How do you grip a protein whose surface is crowded with lysine and arginine? Acidic side chains can pair with those charges, but water competes for every pairing, and the site also offers hydrophobic patches and strand backbone. That is the problem posed by the protein component of ribonuclease P from Flavobacteriaceae.

Here is the target: MTEKFPSAEKLKSKILIDRLFAEGRSLFKYPIKLIYIPVADKELANHKTGVSVPKRNFKKAVDRNYLKRLMREAYRKNKYLVNDNLPAYYAFMFIYTGKERISYSQVENSMIWMMKKLNEKEKNHEKSAT

And here is our starting minibinder, 77 residues long: DEEEEEKIKLSEEQREEIMEFLEKQREKRKKSGDKESDEIIILIQALLLEWALTNRDKTPEEFVDDYDFDFEDEDED

Every structure and binding outcome here is computed, not measured. Each mutant is built on the best design so far, the working design, and replaces it only if predicted binding improves. The substituted residues always belong to the binder, and the partners they touch belong to the target.

## Mutant 1

We begin in the binder's first helix with E12G and E16D. Glu12 has no steady partner, and Glu16 only grazes target Lys10. Predicted binding is essentially unchanged. Neither new residue makes lasting contact, so these positions probably contribute little.

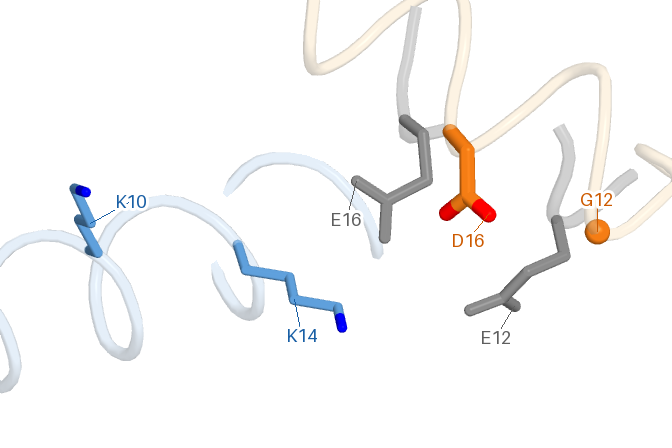
E16D and E12G with target Lys10 and Lys14; in close-ups, old side chains are gray, new ones orange and target residues blue. In every panel, a dashed line is a polar contact in that particular model; the discussion ignores those that don't recur across predictions.

## Mutant 2

E5M replaces a loop glutamate salt-bridged to target Arg25 and Lys121, while I42L alters a second-helix residue resting on Ala91. Predicted binding holds steady. Met5 lies against Gly24 and Arg25, and Leu42 against Val39 and Lys48. New packing may offset the lost charge pairs.

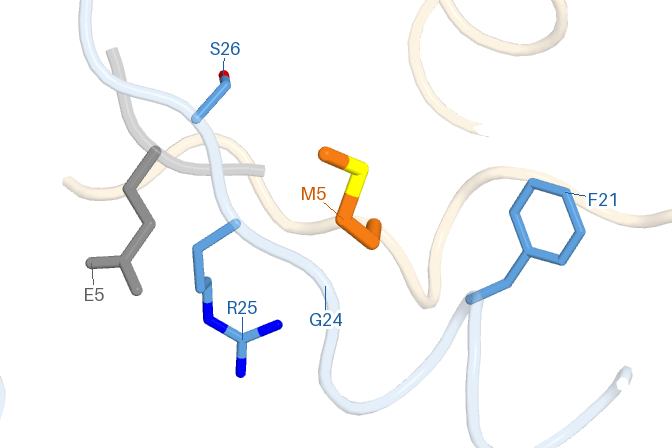
E5M with target Phe21, Gly24, Arg25 and Ser26, the old binder laid onto the new pose.

## Mutant 3

Now take I18A and E72M. Ile18, in the first helix, touches target Ile17 and Phe21. Glu72, just past the binder's strand, shares a backbone hydrogen bond with Thr49 and leans on Tyr75.

Predicted binding is improved, and this becomes the working design. Ala18 keeps only Phe21, while Met72 retains the old contacts and adds Arg72. Nearby, binder Leu22 reaches target Leu16, and binder Arg26 pairs with target Glu9. A smaller residue may let the helix settle differently, though we cannot credit either substitution alone.

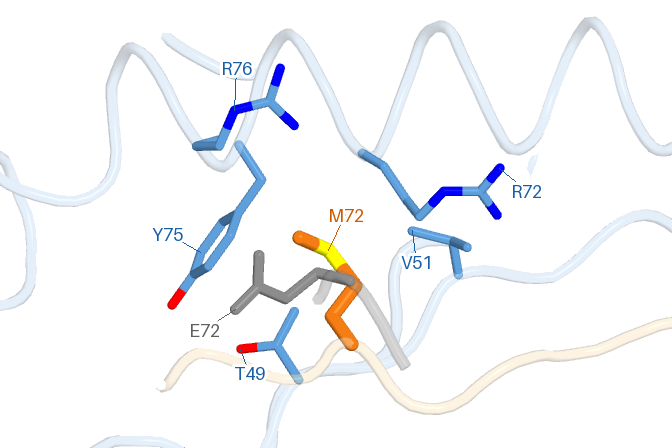
E72M with target Thr49, Arg72 and Tyr75.

## Mutant 4

E50Y and D66E alter helical residues that form salt bridges, Glu50 with target Lys33 and Asp66 with Arg56. The pair leaves predicted binding about level. Both bridges disappear, but Tyr50 covers Lys33, Ile35 and Ile95, and Glu66 keeps the backbone bond to Lys55. Neither bridge seems indispensable.

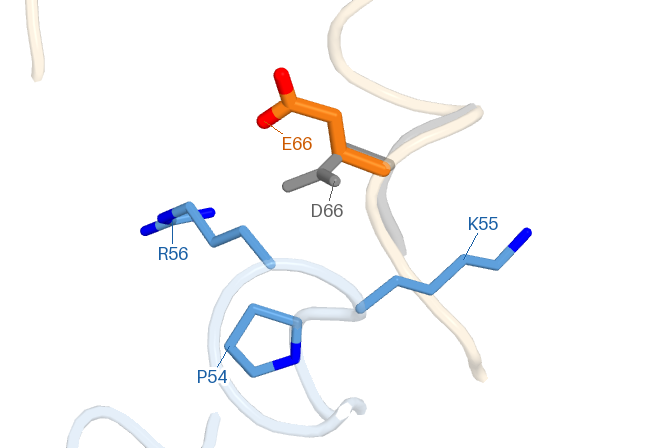
D66E with target Pro54, Lys55 and Arg56.

## Mutant 5

This mutant combines E5D, L49A and D68E. Glu5 pairs with target Arg25 and Lys121. Leu49, in the second helix, sits among Leu20, Phe21, Gly24, Arg25 and Ile35, and the strand's Asp68 bridges Arg64 and Lys68.

Together they are predicted to diminish binding. Ala49 reaches only Leu20 and Ile35, Asp5 loses the Arg25 bridge, and Glu68 keeps both of its bridges. Lost hydrophobic packing is a plausible cause, though not an isolated one.

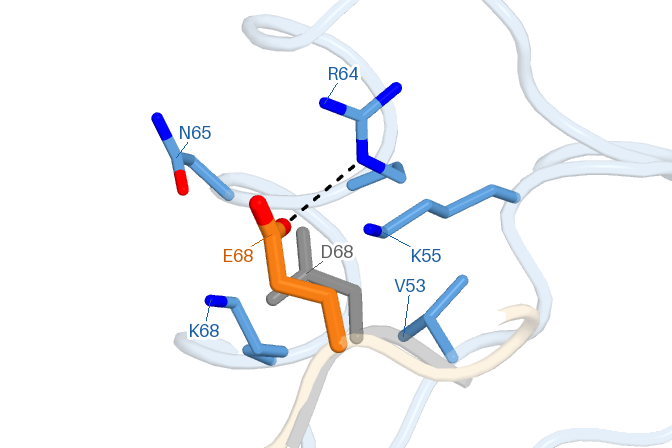
D68E with target Val53, Arg64 and Lys68.

## Mutant 6

Next come D1S, I42L and D70E. The terminal Asp1 has no stable partner, and Ile42 touches target Lys48 and Ala91. Asp70, on the strand, bonds to the Val51 backbone and bridges Lys68 and Arg72.

The trio is predicted to boost binding, so we carry all three forward. Ser1 meets Lys29, and Leu42 adds Val39. Glu70 keeps its bonds while also packing against Val51 and Arg72. Its extra methylene may give a closer fit, although the gain belongs to the set.

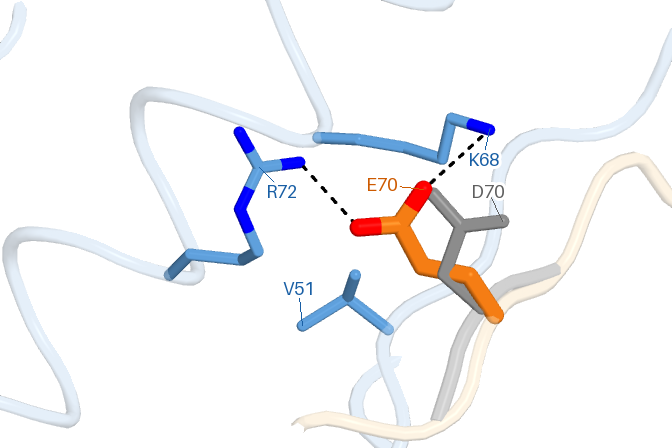
D70E with target Val51, Lys68 and Arg72.

## Mutant 7

Q45I changes a second-helix residue touching target Leu20, and D77Q neutralizes the tail's salt bridge to Arg76. We see no real change in predicted binding. Ile45 adds Phe21, and Gln77 rests on Arg76. Binder Ile8 and Leu22 lose contacts, however, perhaps cancelling any gain.

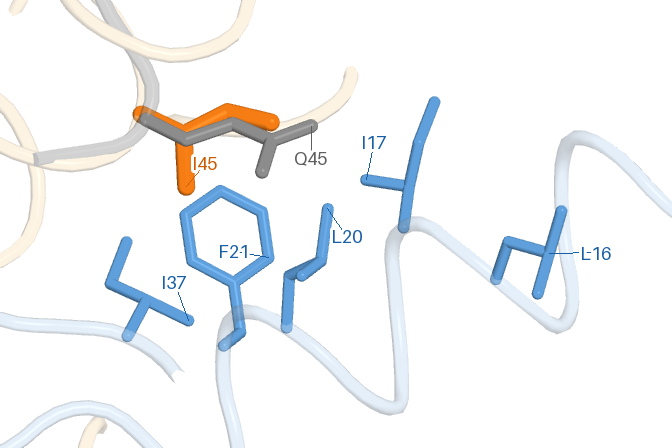
Q45I with target Leu20 and Phe21.

## Mutant 8

Consider two loop substitutions, K7V and E74P. Lys7 has no consistent partner, while Glu74 hydrogen-bonds to target Asn46. Predicted binding stays much the same. Val7 finds Arg25, and Pro74 touches Asn46 without the hydrogen bond, suggesting that this peripheral bond is worth little.

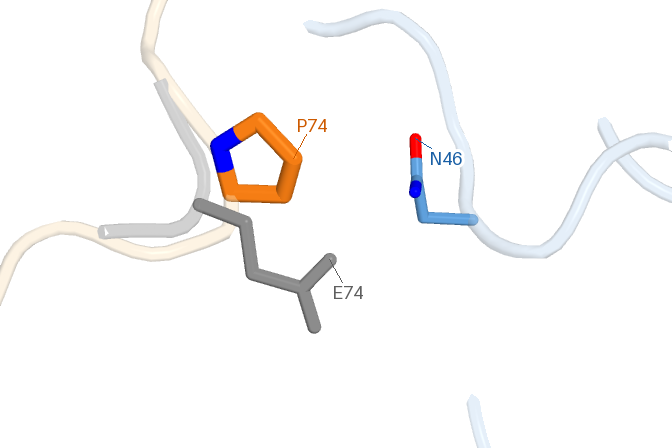
E74P with target Asn46.

## Mutant 9

Here we make A46F, L49M and E70D. Ala46, in the second helix, faces target Ile35 and Met93. Leu49 covers the patch around Phe21, and Glu70 bridges Lys68 and Arg72.

Predicted binding is sharply reduced. Yet Phe46 touches more, including Tyr36, Ile37, Ala91 and Phe92, and Met49 keeps its patch. Asp70 gives up packing on Val51 and Arg72. The ring may be wedging the helix away from its best position, since binder Leu22 and Arg26 lose contacts too.

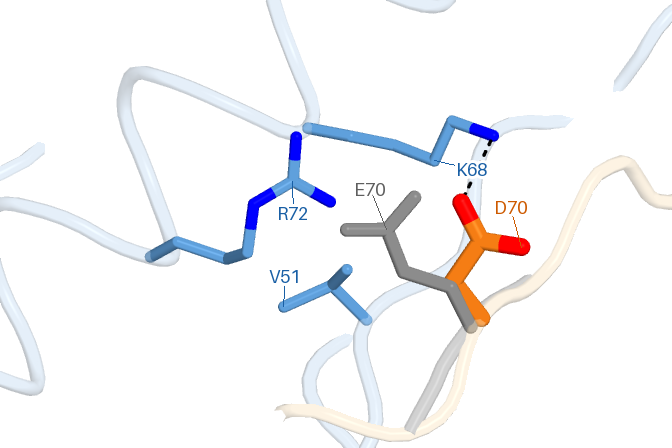
E70D with target Val51, Lys68 and Arg72.

## Mutant 10

Y67F and F71V alter the strand, where Tyr67 touches target Pro54 and Phe71 touches Lys48. D77Q joins them, at the residue paired with Arg76. Predicted binding barely moves. Phe67 keeps Pro54, Val71 only brushes the target, and Gln77 bonds through its backbone to Lys79. The hydroxyl at 67 and the ring at 71 both appear optional.

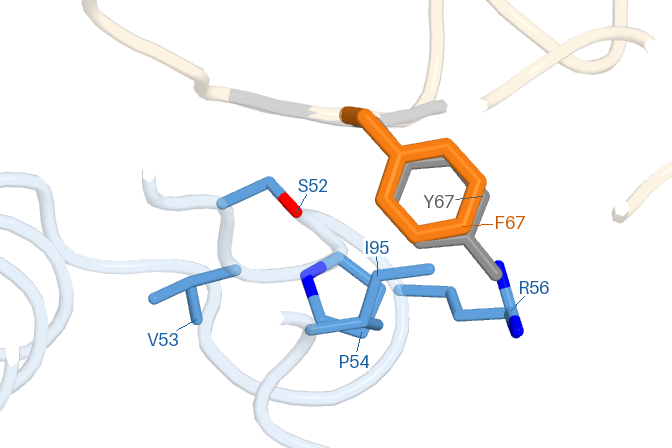
Y67F with target Val53, Pro54 and Arg56.

## Mutant 11

K7V and D77Q now appear together, replacing an unengaged lysine and the aspartate paired with target Arg76. The result is roughly unchanged predicted binding. Val7 contacts Arg25, while Gln77 scarcely reaches Arg76. That terminal salt bridge is probably too exposed to matter much.

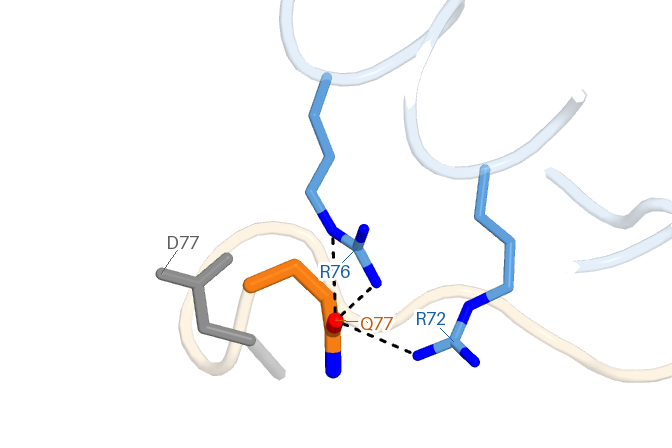
D77Q with target Arg72 and Arg76.

## Mutant 12

We turn to E4I, A46L and E70S. The loop's Glu4 skims target Ser26, Ala46 faces Ile35 and Met93, and Glu70 pairs with Lys68 and Arg72.

This time predicted binding is reduced. Ile4 remains marginal, Leu46 extends to Tyr36, Ile37, Ala91 and Phe92, and Ser70 trades salt bridges for hydrogen bonds. Crowding at 46, lost charge at 70, or both could be responsible.

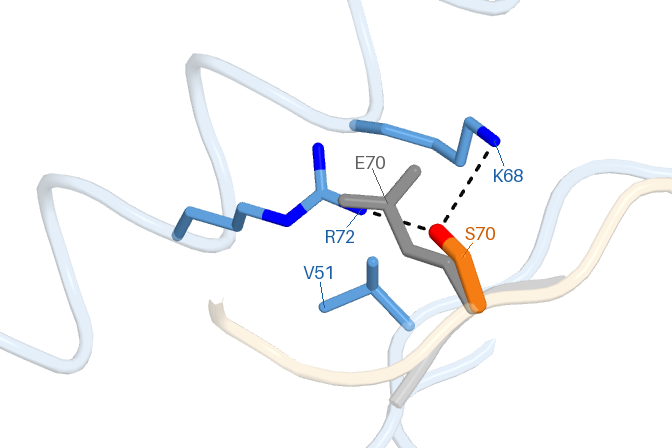
E70S with target Val51, Lys68 and Arg72.

## Mutant 13

E2N, L10V and E50D are conservative substitutions. Glu2 grazes target Phe28 and Trp113, the loop's Leu10 rests on Phe21, and Glu50 bridges Lys33. Predicted binding is about the same. Asn2 has no steady partner, but Val10 keeps Phe21 and Asp50 keeps Lys33, so the useful chemistry apparently survives.

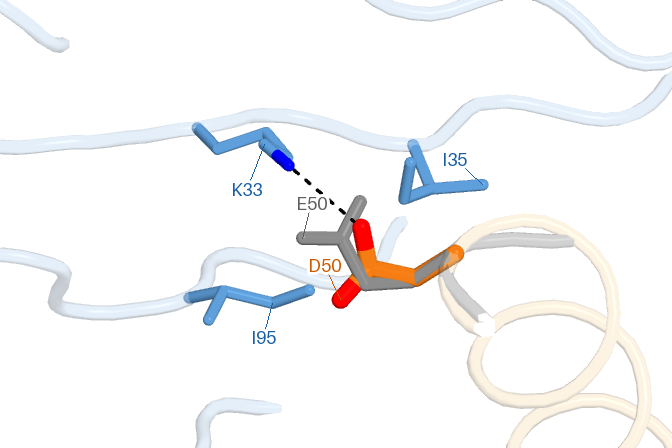
E50D with target Lys33, Ile35 and Ile95.

## Mutant 14

Now for F69W, M72E and E76D. The strand's Phe69 lies on target Ser52 and Met93, Met72 lies on Thr49, Arg72 and Tyr75, and the tail's Glu76 bridges Arg76.

Predicted binding is effectively unchanged. Trp69 and Asp76 keep their predecessors' partners, while Glu72 retains the Thr49 backbone bond and gains a bridge to Arg76. Methionine therefore seems inessential at 72, a warning against crediting it for mutant 3.

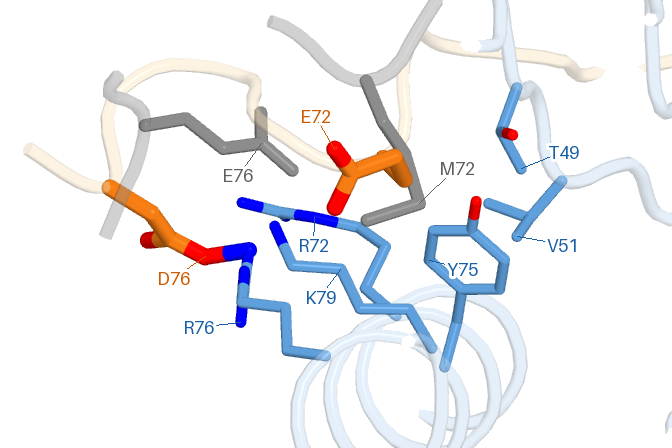
M72E and E76D with target Thr49, Arg72, Tyr75 and Arg76.

## Mutant 15

E3Q alters a loop residue that touches target Leu27 and bridges Lys121, and A46R replaces the alanine facing Ile35 and Met93. The mutant is predicted to diminish binding greatly. Gln3 loses the bridge, while Arg46 keeps alanine's partners and hydrogen-bonds to the Ala91 backbone. A bulky cation in this hydrophobic spot, on an already basic target, is the likelier cause.

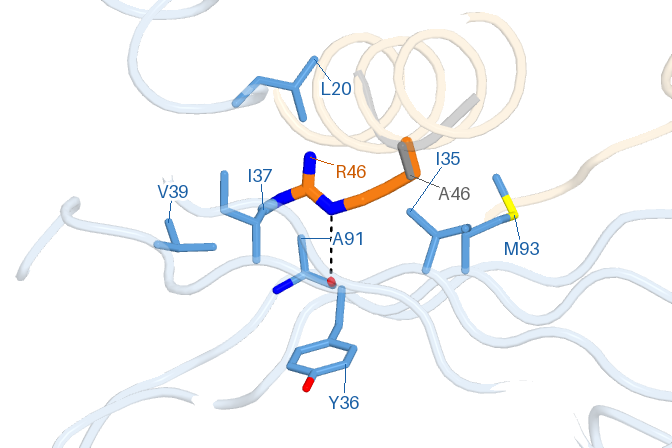
A46R with target Ile35, Ala91 and Met93.

## Mutant 16

With L53M and E76W, we change a second-helix residue that just brushes target Ser26, Lys33 and Ile35, and the tail glutamate paired with Arg76. Predicted binding shows little difference. Met53 settles on Ser26 and Trp76 on Arg72, probably exchanging one modest edge contact for another.

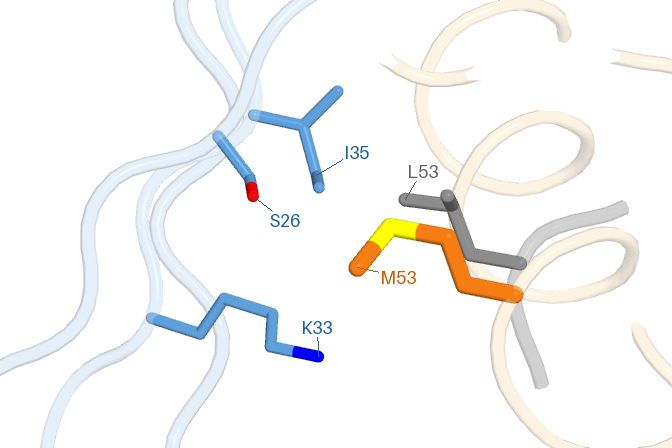
L53M with target Ser26, Lys33 and Ile35.

## Mutant 17

Take L42N, A46G and D68E. Leu42 touches target Val39, Lys48 and Ala91, Ala46 touches Ile35 and Met93, and Asp68 bridges Arg64 and Lys68.

The combination reduces predicted binding. Asn42 disengages, Gly46 hardly reaches its partners, and binder Leu47 and Phe69 lose Met93. The hydrophobic center seems to loosen, and glycine may also destabilize the helix. Glu68 keeps its contacts, though it appears in mutant 5 too, so a cost there remains possible.

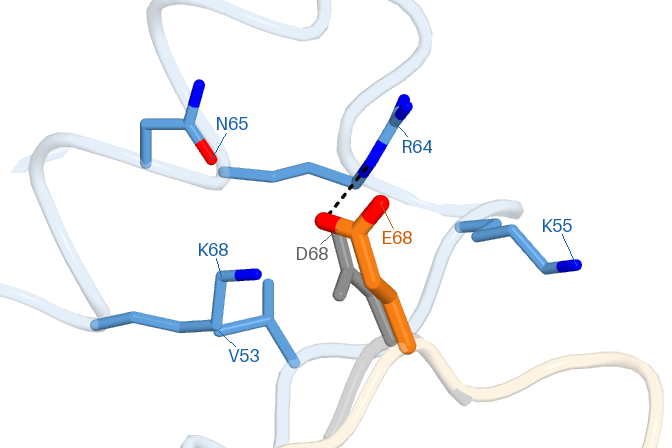
D68E with target Lys55, Arg64 and Lys68.

## Mutant 18

Here the substitutions are L10E, R15F and E50G. Leu10 rests on target Phe21, the first helix's Arg15 pairs with Asp18, and Glu50 touches Ile95 and bridges Lys33.

Predicted binding falls steeply. Glu10 makes no steady contact, Phe15 moves onto Ile17, and Gly50 barely meets Ile35. Charge in place of a hydrophobic contact, a lost salt bridge and a helix glycine could each contribute.

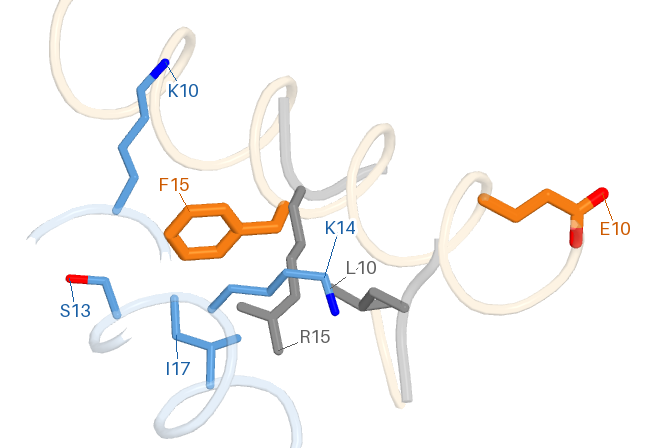
R15F and L10E with target Lys14 and Ile17, the old binder laid onto the new pose.

## What the target asks for

The best design is mutant 6, carrying D1S, I18A, I42L, D70E and E72M. Its modelled interface is confident, and its predicted binding is greatly improved over the start.

Its sequence is: SEEEEEKIKLSEEQREEAMEFLEKQREKRKKSGDKESDEIILLIQALLLEWALTNRDKTPEEFVDDYDFEFMDEDED

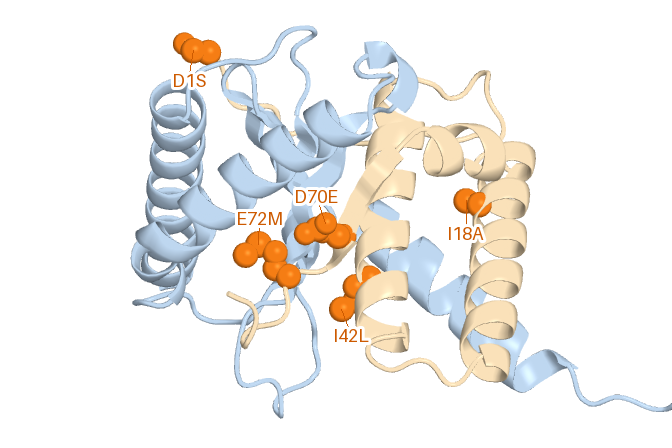
The whole final complex, target pale blue and binder pale orange, with side chains that differ from the start as orange spheres.

The predictions favor a hydrophobic helix face against the target's sheet and Phe21 patch: leucine at binder positions 42 and 49, and alanine at 46. Every mutant that changes Ala46, whether larger or smaller, fares worse, though each carries other substitutions. Binder position 10 seems to need a nonpolar side chain for target Phe21.

They also favor a binder strand pairing with the backbone of target Thr49, Val51 and Val53. On it, Asp68 and Glu70 face the target's Arg64, Lys68 and Arg72, with an aromatic residue at 69 over target Met93. The acidic tail is more forgiving, and binder position 50 accepts tyrosine or aspartate.

The predictions argue against bulk or charge at 46, glycine in the contacting helix, and polar replacements for hydrophobic anchors. On this target, a side chain that touches more does not necessarily fit better.